Side-chain requirements of a minibinder for a BatD family protein

A surface built largely from β-strands poses a twofold chemical problem. Its exposed backbone needs hydrogen-bond partners in the right register, while its side chains, nonpolar and charged in close succession, need neighbours that compensate for the water they displace. Such a site is examined here on a BatD family protein from Flavobacteriaceae, whose sequence as shown may represent a single domain. All structures and outcomes are computational predictions, with no experimental measurement behind them.

Target sequence: MFSKFIAFFLITLSSSVFQTDADNKFLESVHLVAEVSNTNPKKGEAITVVYKLYVSHDVGISGWEELKEPTYAKFDSENIEFETVKVENDNYKGKPYRYVIFRKTNLIPTDVGSLQIEPLQLKVTADLPSKEKNDFGMSVLKSYTKTLQTNTVTINVKS

Starting binder, 63 residues: MEERLEEIRRALLEYYRRKGLEAKVQFYRDPEYDQWVVVVLVRRRTRGGLRWTILIFPIPYIQ

Computed backbone of the complex, before any changes:
């Protein structure tokens, strides 16, 4: 009888592990990626940066807010507007996701040498499946919000 | 299914209209996973100007 009480107390301490599991699921399920058309342009040669949001097929994206936009130092920049987005399926690091391109930017380097494109930072809200069930036995979805950023991109500009 | 998708579209557009936000709703049929995906584009002001933010909801999530 006491051993089950102690086990219940230890299970309560393990409740913080469920928060860690949700964090892991979030970080495995949502990725921000920056890709460039050419990492070795000449000075004055236009390149395109494409920003992709990858999301697992069992996860929804219910919100996001841009926290930090790259300044594109040593580039002239022009955002490319689009009216619709395509949803694609693709593998990312060996695992399947859906993705959308949510931002495109044309860049023209104004300097030579090794230039960097700063990460884009977003506050993303994702809806993750939980182990909790409603009265009908269906999984309760729970919203989590995390700050994510893209990879840094290095551009080697030639003269 | 078209009737249900249009109900979802109307509800989403009304929700964002009440918030004073411009929104567009797209539906994508994913044959590989045999599901519908709702995409909502919400116009928001950022430091770099007006941009679309993107929400993604698989239909089993919404049903």

In the starting model, the binder's third strand pairs with the target's backbone at Ile61 and lies along target Ser62, Gly63 and Trp64. Its first two strands face target Val85, Val87, Asn89 and Arg98. Each candidate is compared with the parent, the best design so far, and replaces it only by ranking higher. All changes are to the binder.

1. R43K/T53M/I54E ranks lower than the starting design. In the third strand, binder Ile54 packs against target Trp64, Val85, Val100 and Phe102, whereas glutamate retains only the Phe102 packing, with a backbone hydrogen bond to Trp64. A carboxylate probably suits this nonpolar patch poorly. Binder Lys43 also loses arginine's salt bridge to target Glu81, while binder Met53 stays on target Trp64.

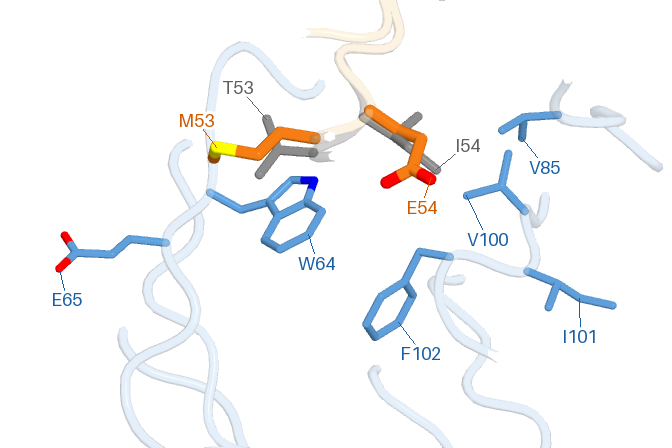
I54E and T53M near target Trp64, Val85, Val100 and Phe102, with old side chains gray, new ones orange and target residues blue. The close-ups each come from a single predicted structure, whose polar contacts are dashed; the text counts only contacts that most of the models share.

2. V39M/F57M also ranks lower. Binder Met39, in the second strand, reaches target Val87, which valine only grazes. In the third strand, however, binder Phe57 rests on target Ser62, and its replacement merely brushes target Ile61. A flexible chain may cover this backbone less well than a flat ring.

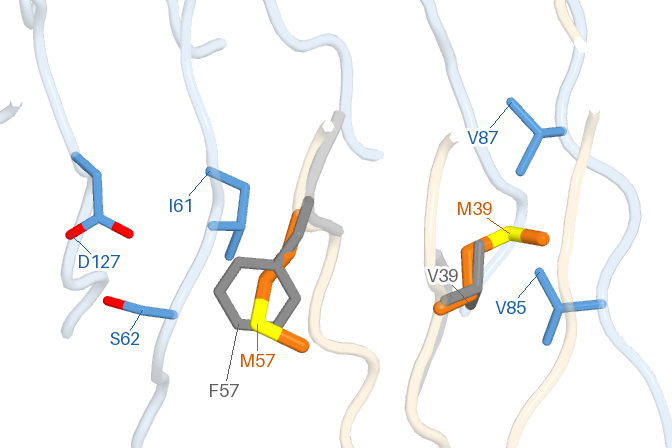
V39M and F57M with target Ile61, Ser62, Val85 and Val87.

3. Y28K/E32Y/Y33T leaves the ranking about the same. Binder Lys28, in the first strand, keeps the packing on target Val87 and adds a hydrogen bond to its backbone. In the following loop, binder Tyr32 trades a hydrogen bond to target Asn89 for packing on target His57 and Pro96, while binder Thr33 keeps His57 but leaves Asn89. Gains and losses appear to balance.

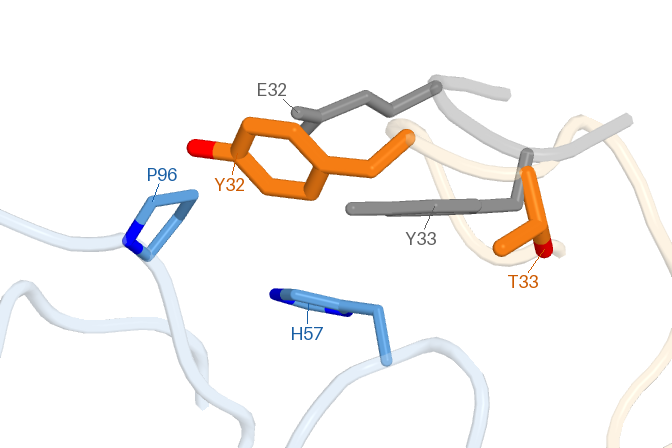
Y33T and E32Y near target His57 and Pro96, with the old binder laid onto the new pose.

4. T53M/I56L ranks higher and becomes the parent. Binder Met53 extends across target Gly63 as well as Trp64, plausibly because glycine leaves room for a long side chain to lie against the strand. Binder Leu56 preserves isoleucine's backbone pairing with target Ile61 and its packing on Ile61 and Val100. Both changes are carried forward, and their contributions are not separated.

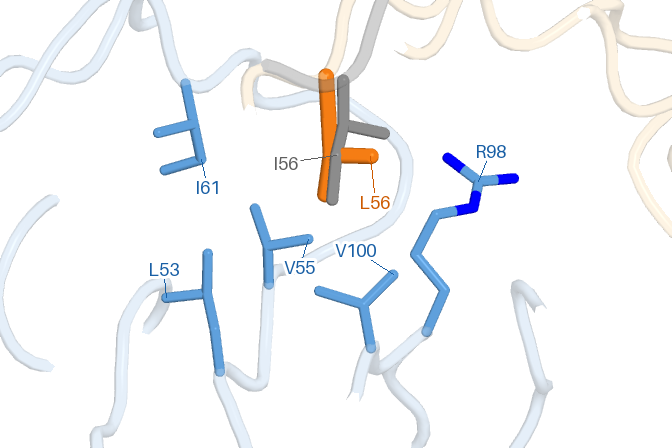
I56L among target Val55, Ile61 and Val100.

5. With Y28F/R44M/W52F, the candidate ranks lower. Binder Trp52, in the third strand, packs on target Phe82 and hydrogen-bonds to its backbone. Phenylalanine, smaller and lacking the indole NH, keeps only a glancing contact, which may explain the decline. Binder Phe28 still meets target Val87, and binder Met44 loses arginine's marginal contact with target Trp64.

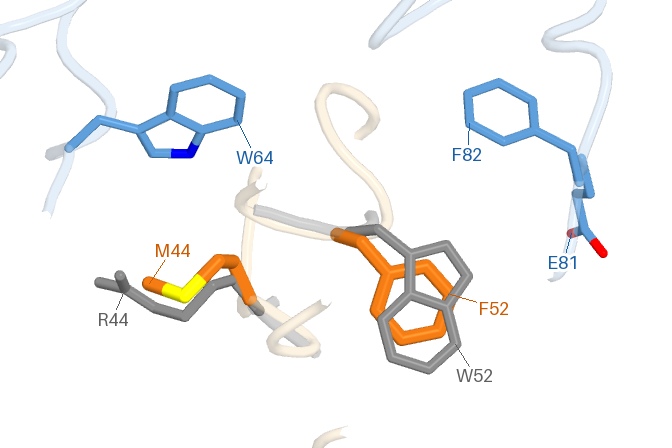
W52F and R44M near target Trp64, Glu81 and Phe82.

6. L55Y/I59W ranks below the parent. Binder Leu55 lies over target Ile61, Ser62 and Gly63, whereas tyrosine shifts from Ile61 toward Trp64, and binder Met53 loses target Gly63. The larger ring may crowd its neighbour on the strand. Binder position 59 has no persistent target contact with either side chain.

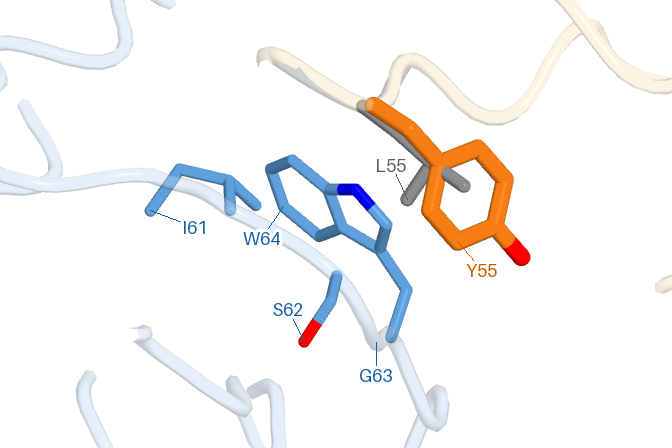
L55Y beside target Ile61, Ser62, Gly63 and Trp64.

7. The candidate carrying Q26K/L56F/P58E ranks far lower. Binder Lys26, in the first strand, loses glutamine's hydrogen bond to the backbone of target Val85. Binder Phe56 adds contact with target Val55, and binder Glu58 exchanges proline's packing on target Val59 and Gly60 for a salt bridge to target Arg98. These new interactions evidently fail to compensate, perhaps because the added bulk disturbs the paired strand.

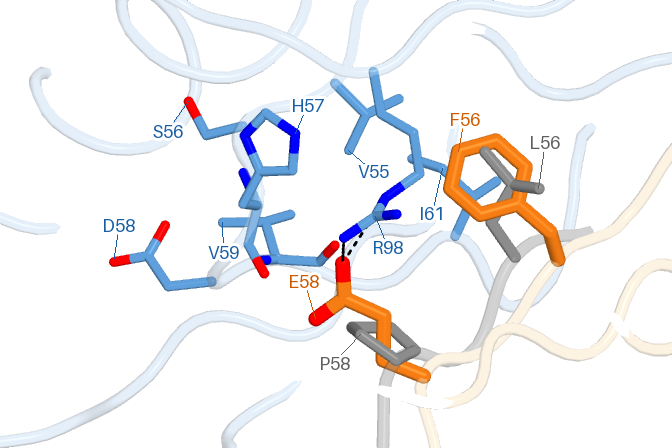
L56F and P58E near target Val55, Val59, Ile61 and Arg98.

8. D30Y/L55S likewise ranks far lower. In the first strand, binder Asp30 forms a salt bridge with target Arg98 and a hydrogen bond with target Asn89. Tyrosine gives up both, instead packing on target Val87 and Asn89 and bonding to the Val87 backbone. Binder Ser55 hydrogen-bonds to the backbone of target Ser62 but covers less surface than leucine. Lost charge pairing and lost nonpolar cover are both plausible costs.

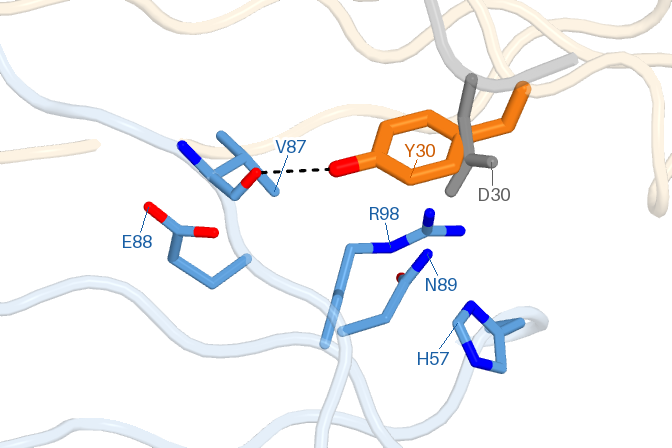
D30Y near target Val87, Asn89 and Arg98.

9. L12F/K24Y/L56I ranks level with the parent. Binder Ile56 keeps the pairing with target Ile61 but no longer packs on Val100. Binder Tyr24 loses lysine's hydrogen bond to the backbone of target Glu83, and binder position 12, in the helix, remains away from the target. Restoring isoleucine at no apparent net cost hints that Met53 matters more in candidate 4, although the accompanying changes leave this uncertain.

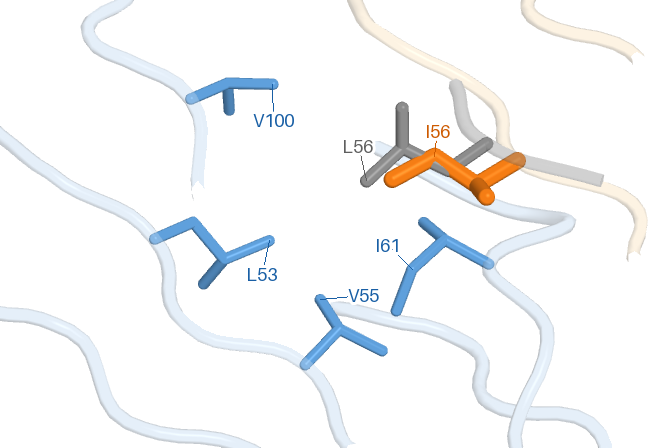
L56I among target Val55, Ile61 and Val100.

10. R10M/E32R/L50G makes no appreciable difference to the ranking. Binder Arg32 packs on target Asn89 where glutamate forms a hydrogen bond, so this loop position appears to accept either charge. Binder position 10, in the helix, makes no lasting target contact, and binder position 50 only skims target Glu81 before and after.

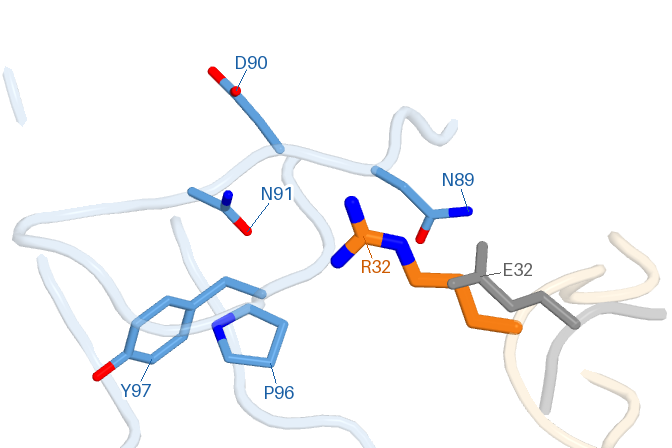
E32R near target Asn89, Asp90 and Pro96.

11. For L12M/M53L/F57D, the ranking is lower. Binder Asp57 gives up the ring's packing on target Ser62 and brings a negative charge close to target Asp127, a probable repulsion. Binder Leu53 retains target Trp64 but falls short of Gly63. Binder Met12 stays outside the interface.

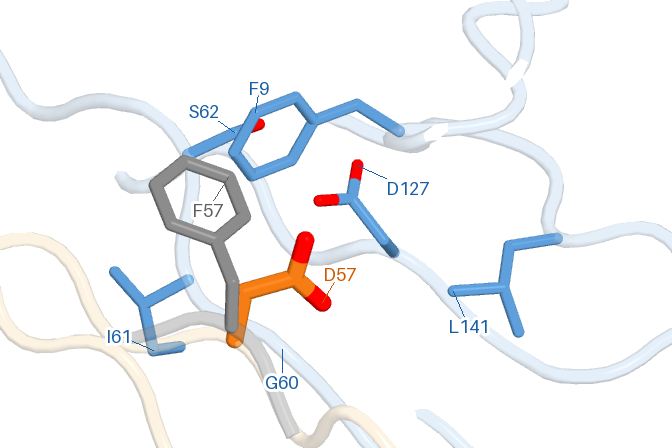
F57D near target Ile61, Ser62 and Asp127.

12. R47F/L55I/P58A ranks about the same as the parent. Binder Ile55 packs only on target Ser62, binder Ala58 leaves target Val59 and Gly60, and binder Phe47 makes just slight contacts from its loop. Packing gained elsewhere, including binder Val37 on target Val87, may offset these losses. Aliphatic character at binder position 55 thus seems more important than leucine's exact contacts.

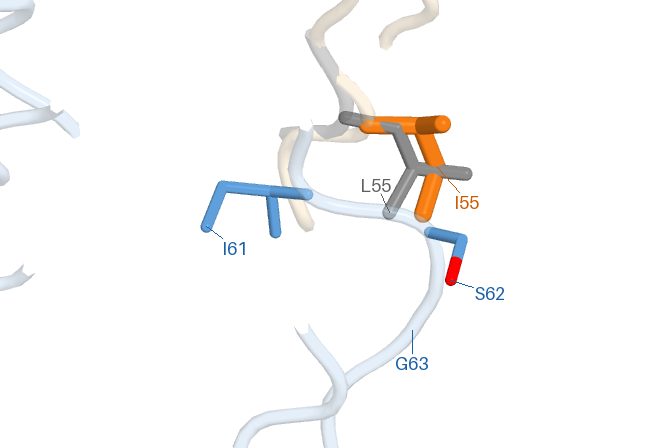
L55I beside target Ile61, Ser62 and Gly63.

13. E6R/Y28N/T46F ranks higher, and all three changes pass into the new parent. In the loop before the third strand, binder Thr46 hardly reaches target Glu66 and Glu69, whereas phenylalanine packs on target Trp64 and Leu67. Binder Arg44 also gains a hydrogen bond to the Trp64 backbone. Binder Asn28 keeps target Val87, and binder Arg6, in the helix, has no stable target contact. The added nonpolar burial is the likeliest explanation, though it is not isolated.

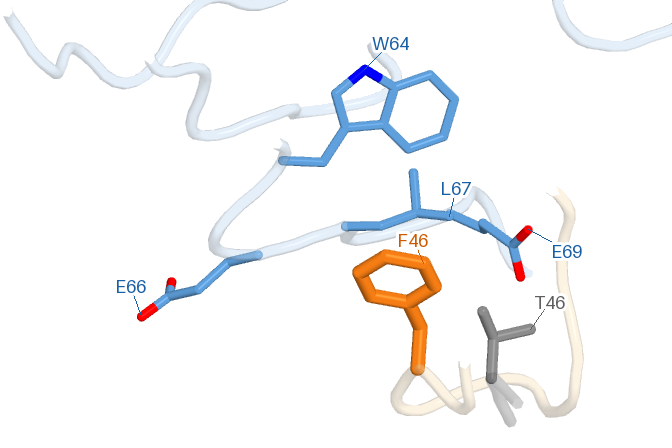
T46F near target Trp64, Glu66, Leu67 and Glu69.

14. E7R/N28H/I54P ranks lower than this parent. Binder Pro54 keeps a backbone hydrogen bond to target Trp64 and contact with Phe102, but loses packing on Trp64 and Val85. As with glutamate, the nonpolar patch seems poorly filled, and proline may also distort the strand. Binder His28 remains on target Val87, while binder position 7 stays clear of the target.

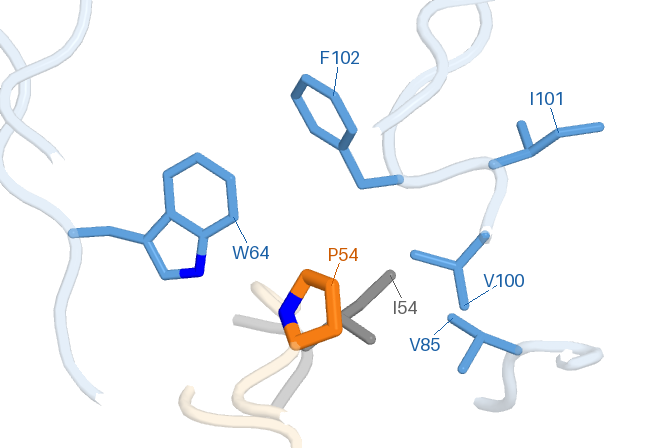
I54P near target Trp64, Val85, Val100 and Phe102.

15. N28D/M53L/F57Y ranks far below the parent. Binder Tyr57 only grazes target Ile61, Ser62 and Asp127, suggesting that even an added hydroxyl can unseat the ring. Binder Leu53 again misses target Gly63, and binder Phe46 loses target Leu67. Binder Asp28 gains a hydrogen bond to the backbone of target Val87, apparently without making up the difference.

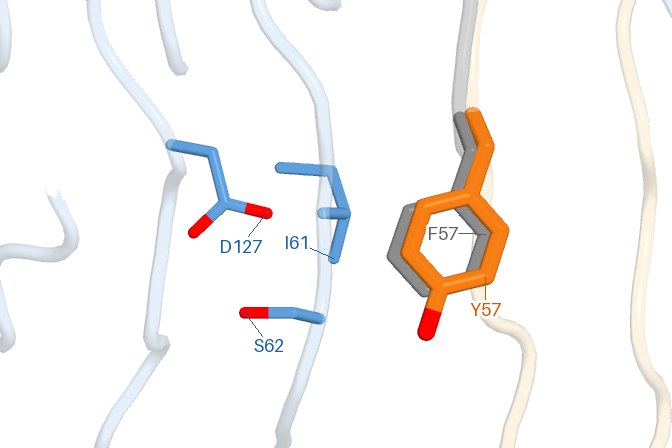
F57Y near target Ile61, Ser62 and Asp127.

16. With R44S/F46W, the ranking is again far lower. Binder Ser44, in the second strand, lacks arginine's reach and loses the hydrogen bond to the backbone of target Trp64. Binder Trp46 lies on target Glu65 instead of Trp64 and Leu67. The larger ring may fit poorly, or the loop may depend on arginine for its position.

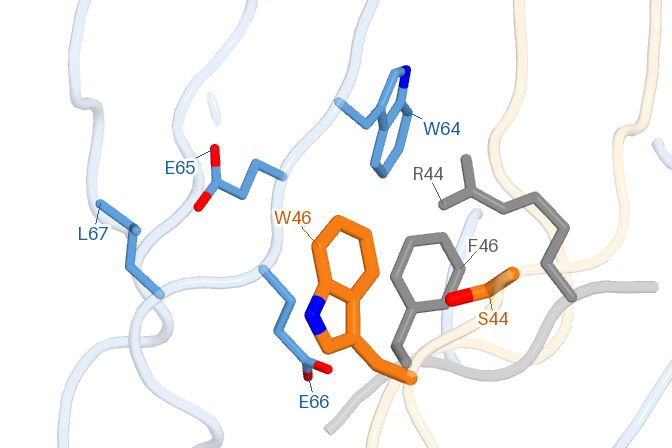
F46W and R44S near target Trp64, Glu65 and Leu67.

17. V37I/F57V ranks far lower. Binder Ile37, in the second strand, packs on target Arg98 just as valine does, but binder Val57 makes no sustained target contact. Further away, binder Arg44 loses its bond to target Trp64, and binder Phe46 leaves target Leu67. Removing the ring at position 57 may therefore alter how the whole edge sits.

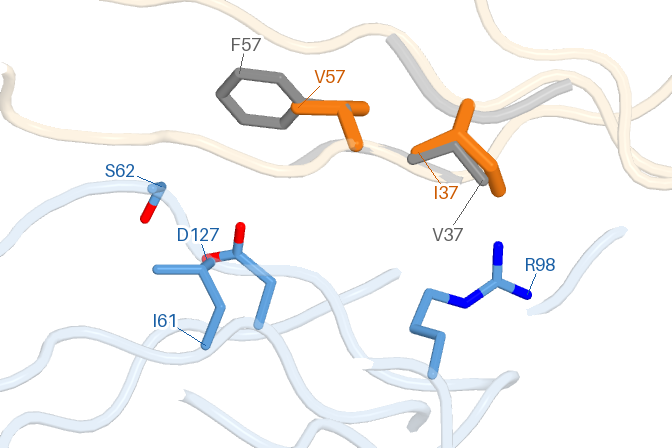
F57V and V37I near target Ile61, Ser62, Arg98 and Asp127.

18. The R44K/L55Y candidate ranks far lower. Binder Lys44 keeps the positive charge but not the hydrogen bond to the backbone of target Trp64, suggesting a role for the guanidinium group itself. Binder Tyr55 shifts from target Ile61 toward Trp64, as in candidate 6, and binder Phe46 loses both target Trp64 and Leu67.

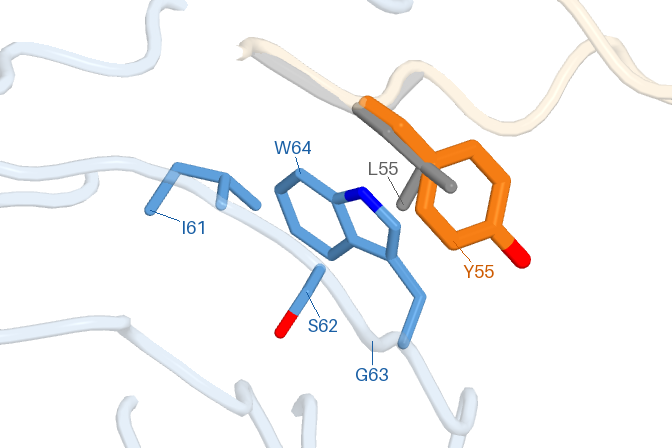
L55Y beside target Ile61, Ser62, Gly63 and Trp64.

19. Y33F/V39N ranks far lower, and its placement on the target cannot be predicted with confidence. In the parent, binder Tyr33 packs on target His57, and binder Val39 lies just within reach of target Val85 and Val87. Asparagine may be unfavorable beside these valines or in the binder's own sheet, but no reliable contacts are available to explain the result.

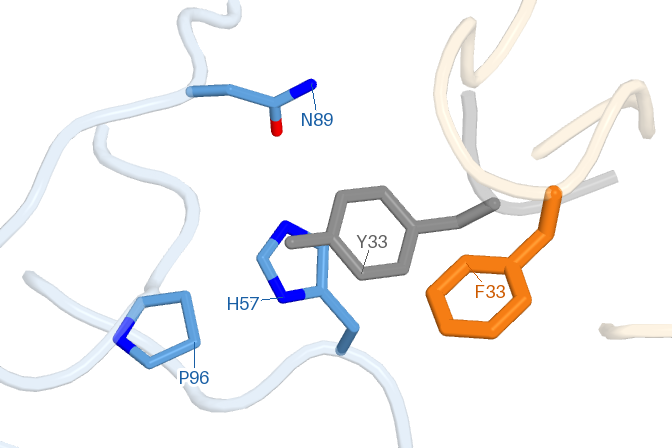
Y33F near target His57, Asn89 and Pro96, with the variant laid onto the earlier design's pose.

The best design overall is candidate 13, which carries E6R/Y28N/T46F/T53M/I56L. It ranks far higher than the starting design, and its interface is predicted with confidence.

Final binder: MEERLREIRRALLEYYRRKGLEAKVQFNRDPEYDQWVVVVLVRRRFRGGLRWMILLFPIPYIQ

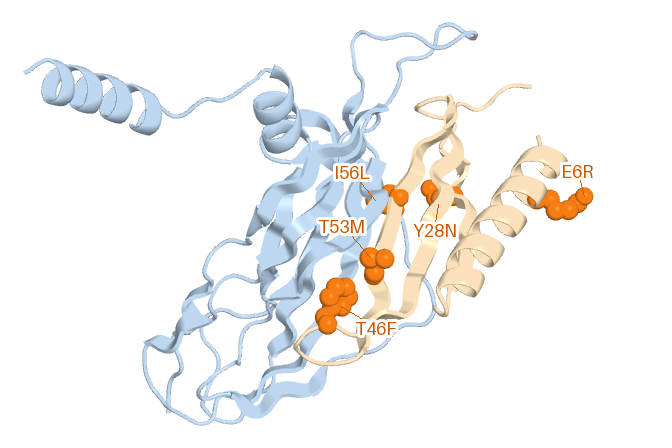
The final complex, with the target pale blue, the binder pale orange and side chains that differ from the start as orange spheres.

Because changes are made in groups, preferences at single positions remain inferences. The predictions favor a largely nonpolar third strand paired with the target's backbone at Ile61 and Trp64. On the binder, this means isoleucine at 54 for target Val85 and Phe102, leucine or isoleucine at 55 and 56, methionine at 53 across target Gly63 and Trp64, and phenylalanine at 57 over target Ser62. Tryptophan is favored at binder position 52, as is phenylalanine at 46 against target Trp64 and Leu67.

Around this core, the predictions favor specific polar partners: binder Arg44 and Gln26 for the backbone of target Trp64 and Val85, respectively, and binder Asp30 for target Arg98. Binder position 32 appears permissive. They disfavor charge or proline at binder position 54, tyrosine or serine at 55, tryptophan at 46, acidic side chains near target Asp127, and every replacement tried for binder Val39, Arg44 and Phe57. An added hydrogen bond or salt bridge is not expected to strengthen binding when it comes at the expense of close nonpolar packing along the target's strand.